# Changing a minibinder against a DUF3224 domain-containing protein

The target is a bacterial DUF3224 domain-containing protein.

Target sequence: MSLAKGSFEIQMKPAPAGEGAGRVAVGRMLIDKQYSGDLIGVGQGEMLSAGNPASGSAGYVAIEHVTATLGSGSGSFALQHSGVMHAGDSQLSISIVPGSGTGDLEGIQGTLTIDIIERQHYYALDYVLP

Starting binder sequence: SKESLYERMKKYFKQYFPYYMDDEEIEEMFEEFREQFIKLENTKDKKEREKLMDEMINKFLEYFPDLDDFAMFLLGQYIYQLLEKFLDER

Predicted starting complex, target first:
């Protein structure tokens, strides 16, 4: 098990209306990230969400594609995010989509955690490469 | 005559944010933002209004340090839309 640490910047904006917009009561967001530290690269993703965050309740999922260098290797992989807000608390689980690695990152598996300190986003990626 | 943006928003927080803060905490938070609410309500330039709303929301989110990244964003977007709604109902 290896550990990659660093920070990222993130921008989120509502996704444009598409086919089937309004069919279900879900929100759609676009995600752009810029990774620094042990991962150097970019992430692009989309989030679906439902619920009422004002009352402390929401569910949200996202798929993010990351293109990055990791140490001396380069490639890409996908992250799946699954989160819930309940009773004013939140939990977010993030893992590498199995089989999504390319290039030097082929076969990568792992989980990612995020810590937000004074509005700065820090990540820790616990991973294995074959 | 008609209720200020500050009073309308505070009333909504007390009604809809029961898991985050009690009424006393809401009063304390809103007092910190009183001048910003007044400025925002009196700002007609769209670009300046959007900047003020972004600044206010970023400060509001500091009161919710235990939320993850996406949860903070969702709450921020909700608050932004609420502010727009109340400003448009004039």
């Amino acid at each position: 098990m290896s550990l990659a640490k660093g920070s990222f910047e993130i921008q989120m904006k509502p996704a444009p209306a598409g086919e089937g917009a309004g069919r279900v009561a879900v929100g759609r967001m676009l995600i752009d990230k810029q990774y620094s530290g042990d991962l150097i690269g970019v992430g692009q993703g989309e989030m679906l969400s439902a619920g009422n965050p004002a009352s402390g309740s929401a569910g949200y999922v996202a798929i993010e594609h990351v293109t990055a260098t990791l140490g001396s290797g380069s490639g890409s992989f996908a992250l799946q995010h699954s989160g819930v807000m309940h009773a004013g608390d939140s939990q977010l689980s993030i893992s590498i989509v199995p089989g999504s690695g390319t290039g030097d990152l082929e076969g990568i598996q792992g989980t990612l955690t995020i810590d937000i300190i004074e509005r700065q986003h820090y990540y820790a990626l616990d991973y294995v490469l074959p | 005559s008609k209720e200020s943006l500050y009073e309308r928003m505070k009333k909504y927080f007390k009604q809809y944010f029961p898991y985050y803060m009690d009424d006393e905490e809401i009063e304390e938070m809103f007092e910190e933002f009183r001048e910003q609410f007044i400025k925002l309500e009196n700002t007609k330039d769209k670009k300046e209004r959007e900047k003020l709303m972004d600044e206010m929301i970023n400060k509001f989110l500091e009161y919710f340090p235990d939320l993850d990244d996406f949860a903070m964003f969702l709450l921020g977007q909700y608050i932004y839309q609420l502010l727009e709604k109340f400003l448009d109902e004039r």

All structures and binding effects described here are computed predictions rather than experimental measurements.

## Round 1: p.Asp69Glu and p.Phe70Val

In which direction, if any, do p.Asp69Glu and p.Phe70Val move the starting design's binding?

Prediction: Upward; modelled binding improves.

Both sit in the binder's fourth helix. Phe70 reaches target Met12, Ile31 and Met47, whereas the smaller valine rests on Tyr60, Gly83, Val84, Ser90 and Leu92. Binder position 69 trades a hydrogen bond to target His121 for packing on Leu92 and Ile114. The binder shifts, perhaps seating better with less bulk, though neither change is tested alone. This becomes the running best.

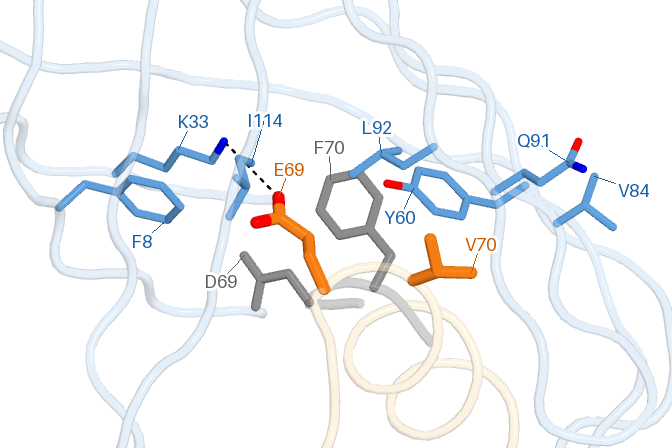
Binder changes p.Phe70Val and p.Asp69Glu, with old side chains gray, new ones orange, and target residues including Tyr60, Leu92 and Ile114 blue. Dashes in these pictures mark polar contacts in a single prediction; the discussion ignores those that don't recur across predictions.

## Round 2: p.Tyr78His

Would p.Tyr78His disrupt binding to the target?

Prediction: Yes, weaker binding is expected.

Tyr78, in the fourth helix, lies against the target's loop residues Pro53 and Ala54. Histidine keeps only Pro53, so its smaller, more polar ring probably covers the loop less well. Tyrosine stays.

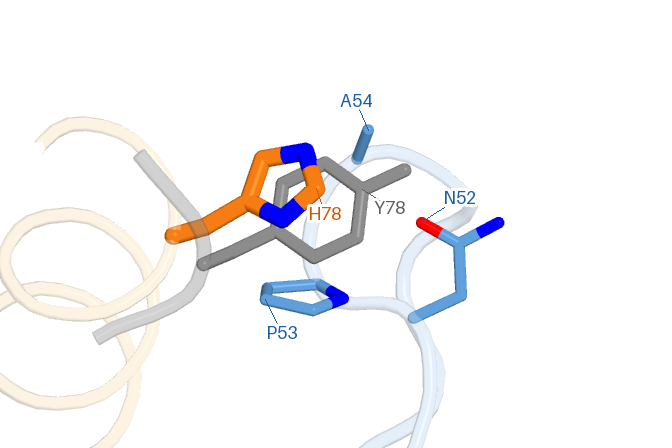
The p.Tyr78His change beside target Asn52, Pro53 and Ala54.

## Round 3: p.Val70Trp

Would one anticipate the p.Val70Trp variant to bind less well than the running best?

Prediction: Yes, weaker binding is anticipated.

Tryptophan reaches target Ile10, Met12, Ile31 and Met47 and hydrogen-bonds to His81, but leaves Gly83, Val84 and Ser90. The binder shifts, and its Glu62 loses a salt bridge to target Arg119. A large ring here seems to displace the binder despite its own extensive packing. Valine stays.

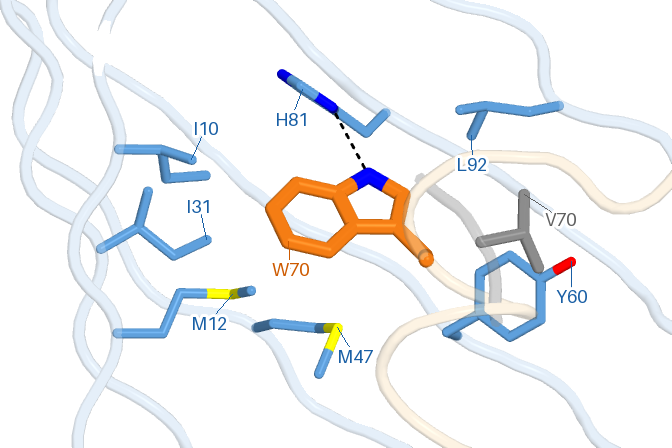
The p.Val70Trp change among target Met12, Ile31, Met47, Tyr60 and His81.

## Round 4: p.Tyr20His and p.Glu69Asn

Does binding survive p.Tyr20His and p.Glu69Asn intact?

Prediction: No, it weakens in the model.

Tyr20, in a binder loop, hydrogen-bonds to the backbone of target Pro53 and packs against Ala54; the shorter histidine makes no lasting contact. Binder Asn69 gains a hydrogen bond to target Tyr60 but leaves Ile116. Lost reach at either position could be responsible, and neither change is kept.

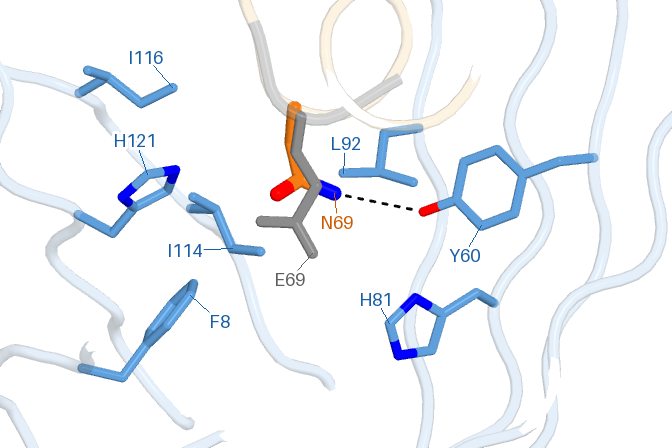
The p.Glu69Asn change near target Tyr60, Leu92, Ile114 and Ile116.

## Round 5: p.Tyr20Ile and p.Leu75Gln

Do p.Tyr20Ile and p.Leu75Gln do anything to binding at all?

Prediction: Yes, they are expected to weaken it.

Isoleucine has no hydroxyl to replace Tyr20's hydrogen bond and loses steady contact with the target. In the fourth helix, Gln75 touches target Pro53 as leucine does and adds a bond to its backbone. Losing Tyr20 is the common thread with round 4, though it is never isolated. Both changes are dropped.

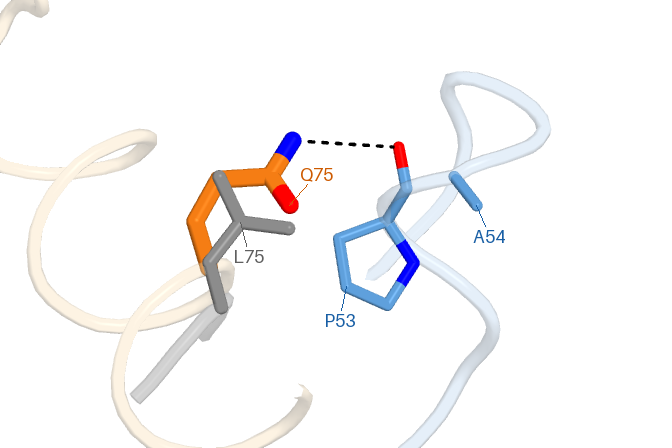
The p.Leu75Gln change beside target Pro53 and Ala54.

## Round 6: p.Phe73Leu

For the p.Phe73Leu variant, which way does binding move, if at all?

Prediction: Sharply upward; computed binding improves greatly.

Phe73, in the fourth helix, meets a hydrophobic patch formed by target Ile10, Met12, Ile31, Met47 and Tyr60. Leucine touches just Met12, Met47 and Tyr60. Meanwhile, in the third helix, binder Glu50 reaches target Pro14 and binder Asp54 bonds to the backbone of target Met12. A smaller, flexible hydrophobic group plausibly lets the surfaces settle together. This becomes the running best.

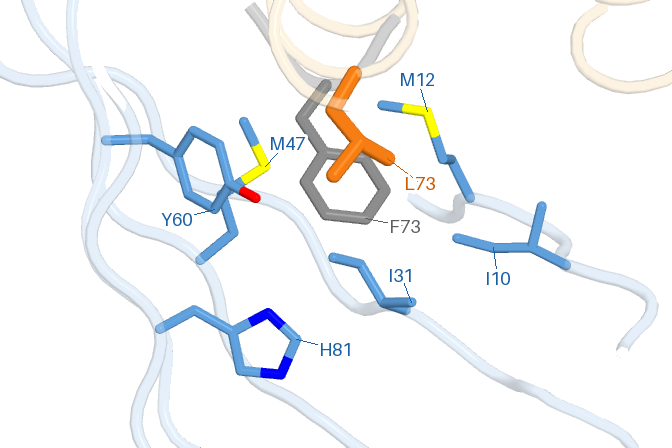
The p.Phe73Leu change among target Ile10, Met12, Ile31, Met47 and Tyr60.

## Round 7: p.Leu67Tyr and p.Leu75Pro

Would p.Leu67Tyr and p.Leu75Pro disrupt binding?

Prediction: Yes, severe disruption is expected.

Binder loop position 67 only grazes the target with either side chain. Pro75 gives up leucine's packing on target Pro53, and binder Tyr20 loses its bond to that residue. Proline lacks the amide hydrogen a helix needs, so distortion of the fourth helix is a plausible cause, although tyrosine may contribute. Neither is kept.

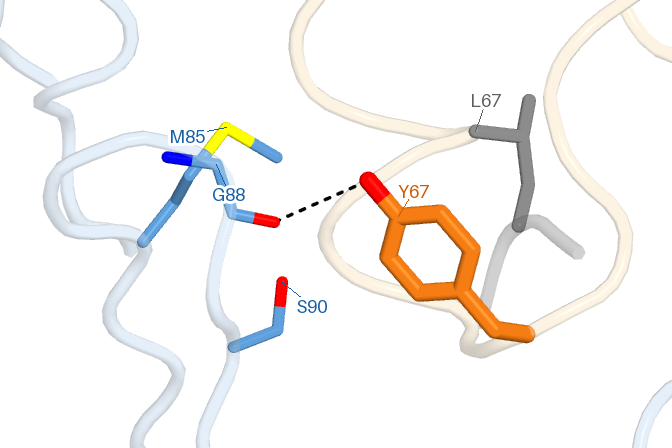
The p.Leu67Tyr change near target Met85, Gly88 and Ser90, with the old binder laid onto the new pose.

## Round 8: p.Glu84Val

Should p.Glu84Val bind less well than the running best?

Prediction: No, comparable binding is anticipated.

Glu84, late in the fourth helix, merely brushes target Pro14, and valine makes no persistent contact. The position appears peripheral, and glutamate stays.

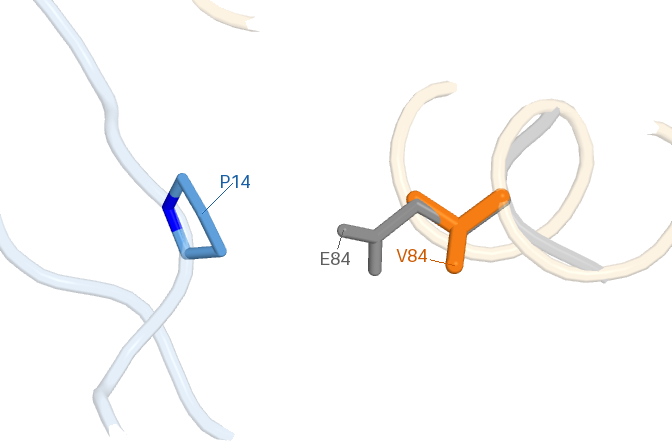
The p.Glu84Val change near target Pro14.

## Round 9: p.Leu73Trp and p.Gln77Asp

Does binding come through p.Leu73Trp and p.Gln77Asp intact?

Prediction: No, modelled binding weakens greatly.

Trp73 extends to target Ile10, Ile31, Ala62 and His81 but leaves Met12. One helical turn along, Asp77 preserves glutamine's packing on target Met29 and hydrogen bond to Ser49. Crowding at position 73 would fit round 6, but a new charge beside hydrophobic Met29 could also cost. Both are dropped.

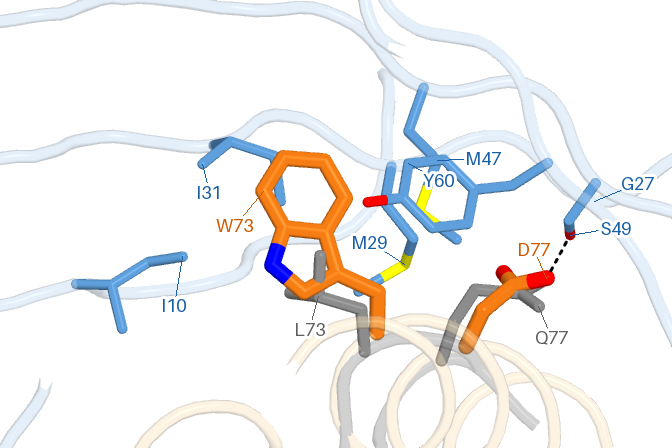
The p.Leu73Trp and p.Gln77Asp changes near target Met29, Ile31, Met47, Ser49 and Tyr60.

## Round 10: p.Tyr19Arg and p.Asp54Met

Do p.Tyr19Arg and p.Asp54Met affect binding at all?

Prediction: Yes, they are expected to strengthen it.

In the binder's loop, Arg19 replaces tyrosine's hydrogen bond to the target's Gly88 backbone with one to the Ser55 backbone, and adds packing on Ala87. Binder Met54 gives up aspartate's backbone bond but lies against target Met12 and Pro14, whose nonpolar surfaces suit it. Binder Tyr78 also gains a hydrogen bond to target Asn52, while the salt bridge to Arg119 disappears. Either change could supply the benefit, and both enter the running best.

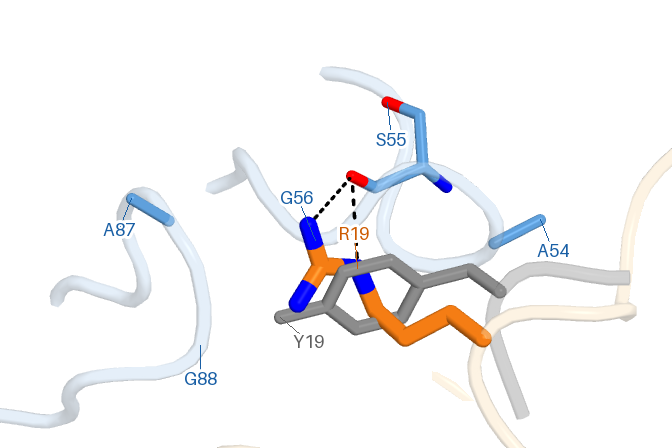
The p.Tyr19Arg change near target Ser55, Gly56, Ala87 and Gly88.

## Round 11: p.Phe17Ser

In which direction, if any, does p.Phe17Ser move binding?

Prediction: Steeply downward; computed binding deteriorates greatly.

Phe17, in the binder's loop, packs against target Ala54, which serine scarcely reaches. That small contact hardly explains so large an effect; the ring may also support the binder's own fold. Phenylalanine stays.

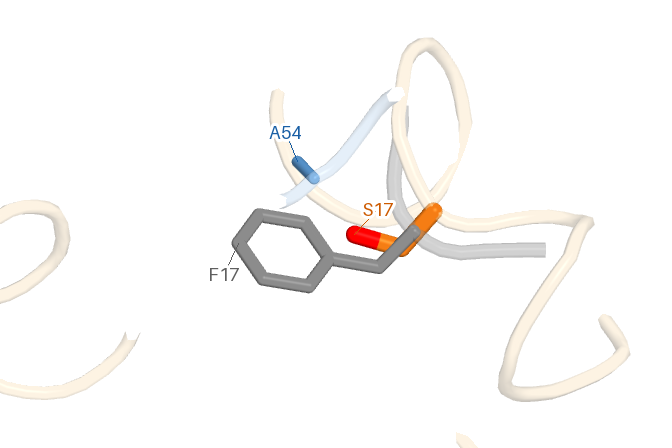
The p.Phe17Ser change beside target Ala54.

## Round 12: p.Leu74Arg and p.Tyr78Phe

Would p.Leu74Arg and p.Tyr78Phe disrupt binding?

Prediction: Yes, binding is expected to suffer.

Leu74, in the fourth helix, rests on target Pro53, Ala58, Gly59 and Tyr60. Arginine leaves Gly59 and Tyr60 and hydrogen-bonds to Ser49 and the nearby backbone, while binder Gln77 loses its own bond to Ser49. Binder Phe78, lacking a hydroxyl, loses the bond to target Asn52 and also leaves Ala54. The new polar contacts apparently fail to repay these losses, and neither change is kept.

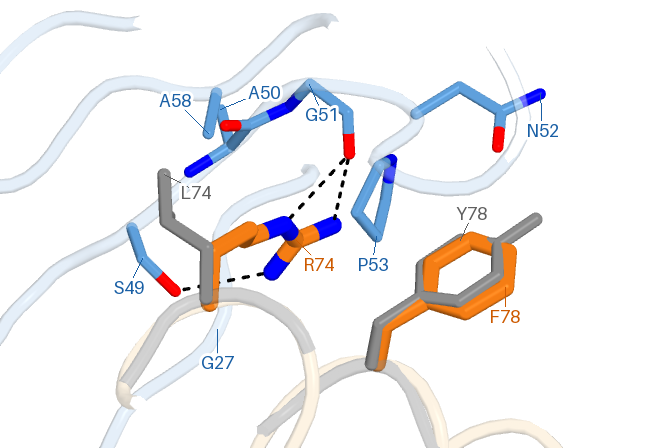
The p.Leu74Arg and p.Tyr78Phe changes near target Ser49, Asn52, Pro53 and Ala58.

## Round 13: p.Leu73Pro and p.Tyr80Phe

Would one expect p.Leu73Pro with p.Tyr80Phe to bind less well than the running best?

Prediction: Yes, weaker binding is anticipated.

In the running best, Leu73 also reaches target Ile31. Proline loses that contact and may strain the helix; nearby, binder Val70 leaves target Tyr60. Further along the helix, Phe80 retains tyrosine's packing on target Pro14 and Met29, making proline the likelier cause. Both are dropped.

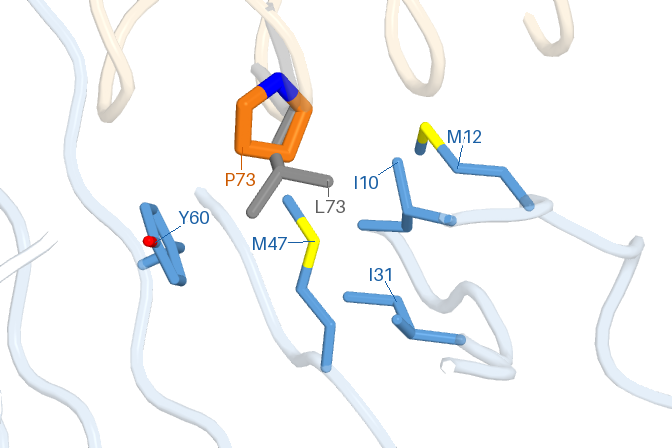
The p.Leu73Pro change among target Met12, Ile31, Met47 and Tyr60.

## Round 14: p.Leu67Glu and p.Val70Pro

Does binding survive p.Leu67Glu and p.Val70Pro intact?

Prediction: No, it is computed to weaken.

Like leucine, binder Glu67 only skims target Ile116. Binder Pro70 keeps target Leu92 but loses valine's contacts with Tyr60, Gly83, Val84 and Ser90. Small size alone seems insufficient at position 70, though the added charge at 67 may matter too. Neither is kept.

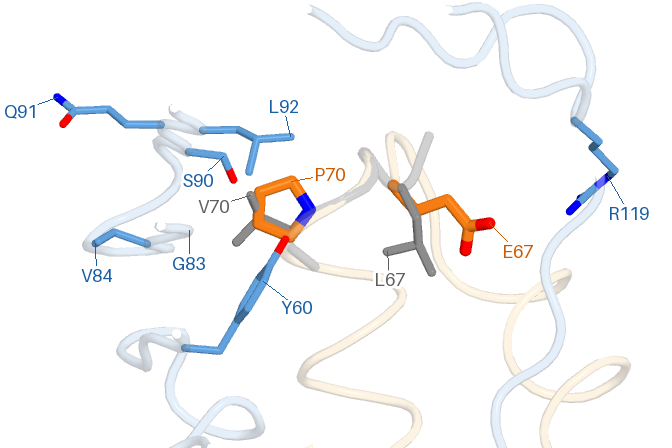
The p.Val70Pro and p.Leu67Glu changes near target Tyr60, Val84, Ser90 and Leu92.

## Round 15: p.Asp68Ser and p.Leu73Phe

Do p.Asp68Ser and p.Leu73Phe make any difference to binding?

Prediction: Yes, they weaken it in the model.

Just before the fourth helix, Ser68 preserves aspartate's hydrogen bond to target Ser90. The restored Phe73 adds contact with target Ile10, while binder Met72 loses it. The result agrees with round 6's preference for leucine, although serine's share is unknown. The running best stands.

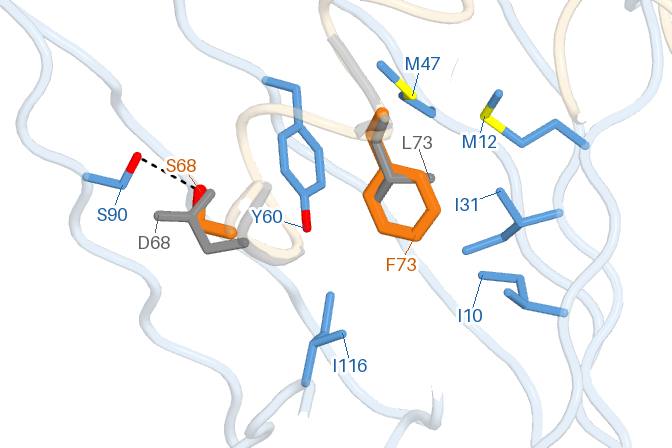
The p.Leu73Phe and p.Asp68Ser changes near target Ile10, Met12, Tyr60 and Ser90.

## Round 16: p.Glu62His and p.Ala71Arg

Which way, if at all, do p.Glu62His and p.Ala71Arg shift binding?

Prediction: Neither way; modelled binding is about the same.

In the third helix, His62 packs on target Arg119 as glutamate does. In the fourth, Ala71 hardly meets target Met85, whereas arginine lies against it and bonds to the Gly88 backbone. Immobilizing a long, flexible side chain may offset those gains. Neither change is carried forward.

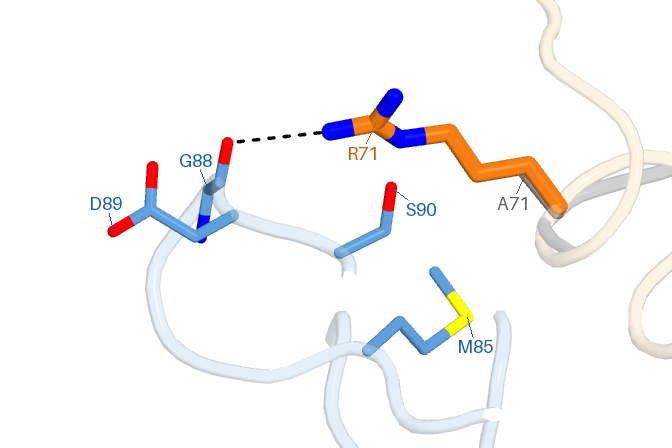
The p.Ala71Arg change near target Met85, Gly88 and Ser90.

## Round 17: p.Gln77Leu and p.Tyr80Phe

Would p.Gln77Leu and p.Tyr80Phe disrupt binding?

Prediction: No, computed binding looks undisturbed.

Binder Leu77 forfeits glutamine's hydrogen bond to target Ser49 but keeps Gly27 and Met29 and adds Arg28. Binder Phe80 again covers target Pro14 and Met29. Packing appears able to stand in for polar groups here, which strengthens the suspicion of proline in round 13. The running best is unchanged.

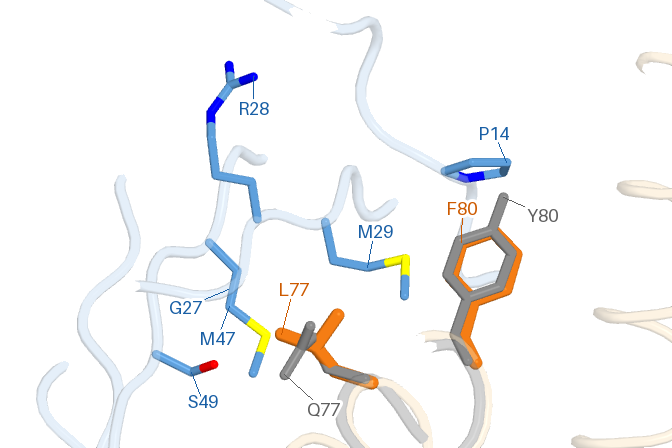
The p.Gln77Leu and p.Tyr80Phe changes near target Pro14, Gly27, Arg28, Met29 and Ser49.

## Round 18: p.Met72Ile

Is p.Met72Ile likely to bind less well than the running best?

Prediction: No, similar binding is anticipated.

Met72, in the fourth helix, packs against target Ile10 and His121. The shorter, branched isoleucine only brushes Met12, Ile116 and His121, suggesting that methionine's packing contributes little. Methionine stays.

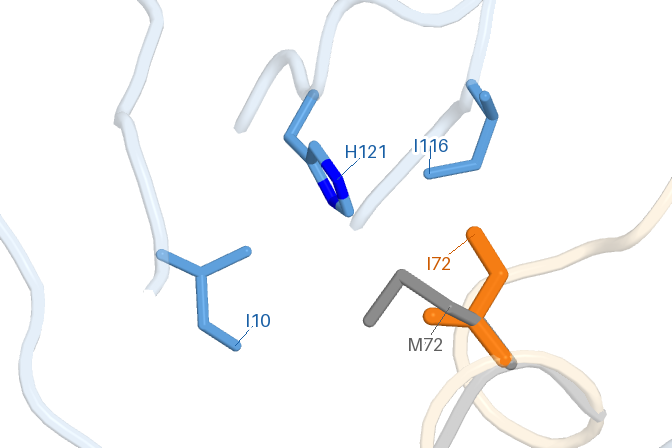
The p.Met72Ile change near target Ile10, Ile116 and His121.

## Round 19: p.Glu62Met and p.Tyr78Asp

Does binding remain intact with p.Glu62Met and p.Tyr78Asp?

Prediction: No, it is expected to weaken.

Binder Met62 maintains the packing on target Arg119. Binder Asp78 retains only target Pro53, losing tyrosine's hold on Asn52 and Ala54. As in round 2, reduced coverage of this loop is the likely explanation, though the pair is not separated. Both are dropped.

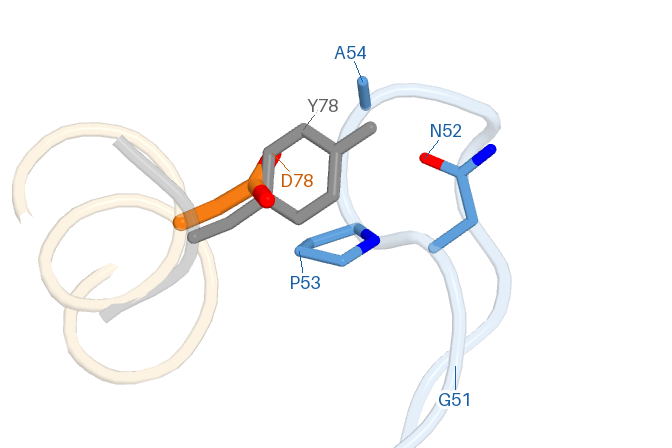
The p.Tyr78Asp change beside target Asn52, Pro53 and Ala54.

## The final design

The best design overall comes from round 10 and carries p.Tyr19Arg, p.Asp54Met, p.Asp69Glu, p.Phe70Val and p.Phe73Leu. It is predicted to bind far better than the starting design, and its interface is modelled with confidence.

Final binder sequence: SKESLYERMKKYFKQYFPRYMDDEEIEEMFEEFREQFIKLENTKDKKEREKLMMEMINKFLEYFPDLDEVAMLLLGQYIYQLLEKFLDER

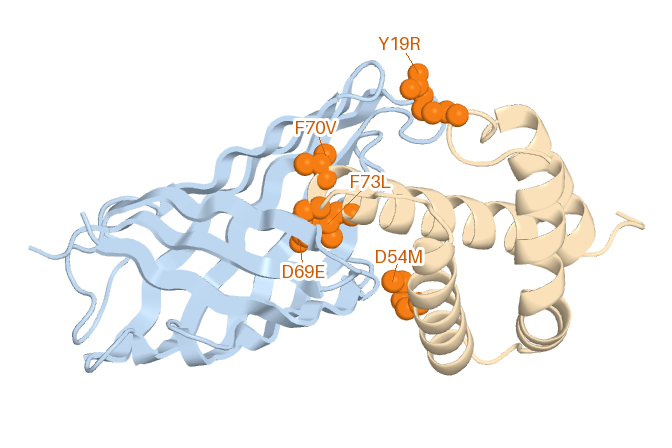
The final complex, with the target pale blue, the binder pale orange, and side chains that differ from the start as orange spheres.

## What this target wants from a binder

The predictions favor a helix bearing modest hydrophobic side chains against the target's strands: binder Val70 by target Tyr60 and Leu92, binder Leu73 by target Met12, Ile31 and Met47, and binder Leu74 by target Pro53 and Tyr60. Leucine at 73 gives the clearest single gain.

Around the target's loop from Asn52 to Gly56, they favor aromatic side chains at binder positions 17, 20 and 78, with tyrosines supplying hydrogen bonds at the latter two. Binder Arg19 on that loop, Met54 on the target's Met12 and Pro14, and Glu69 near its Leu92 and Ile114 are also favored, though each is supported only by paired changes.

Binder positions 72 and 84 tolerate the replacements tried, as do 62 with 71 and 77 with 80. The predictions argue against large rings at 70 or 73, shorter side chains at 17, 20 or 78, and probably proline in the fourth helix. Against this target, fit appears to matter more than extra contacts.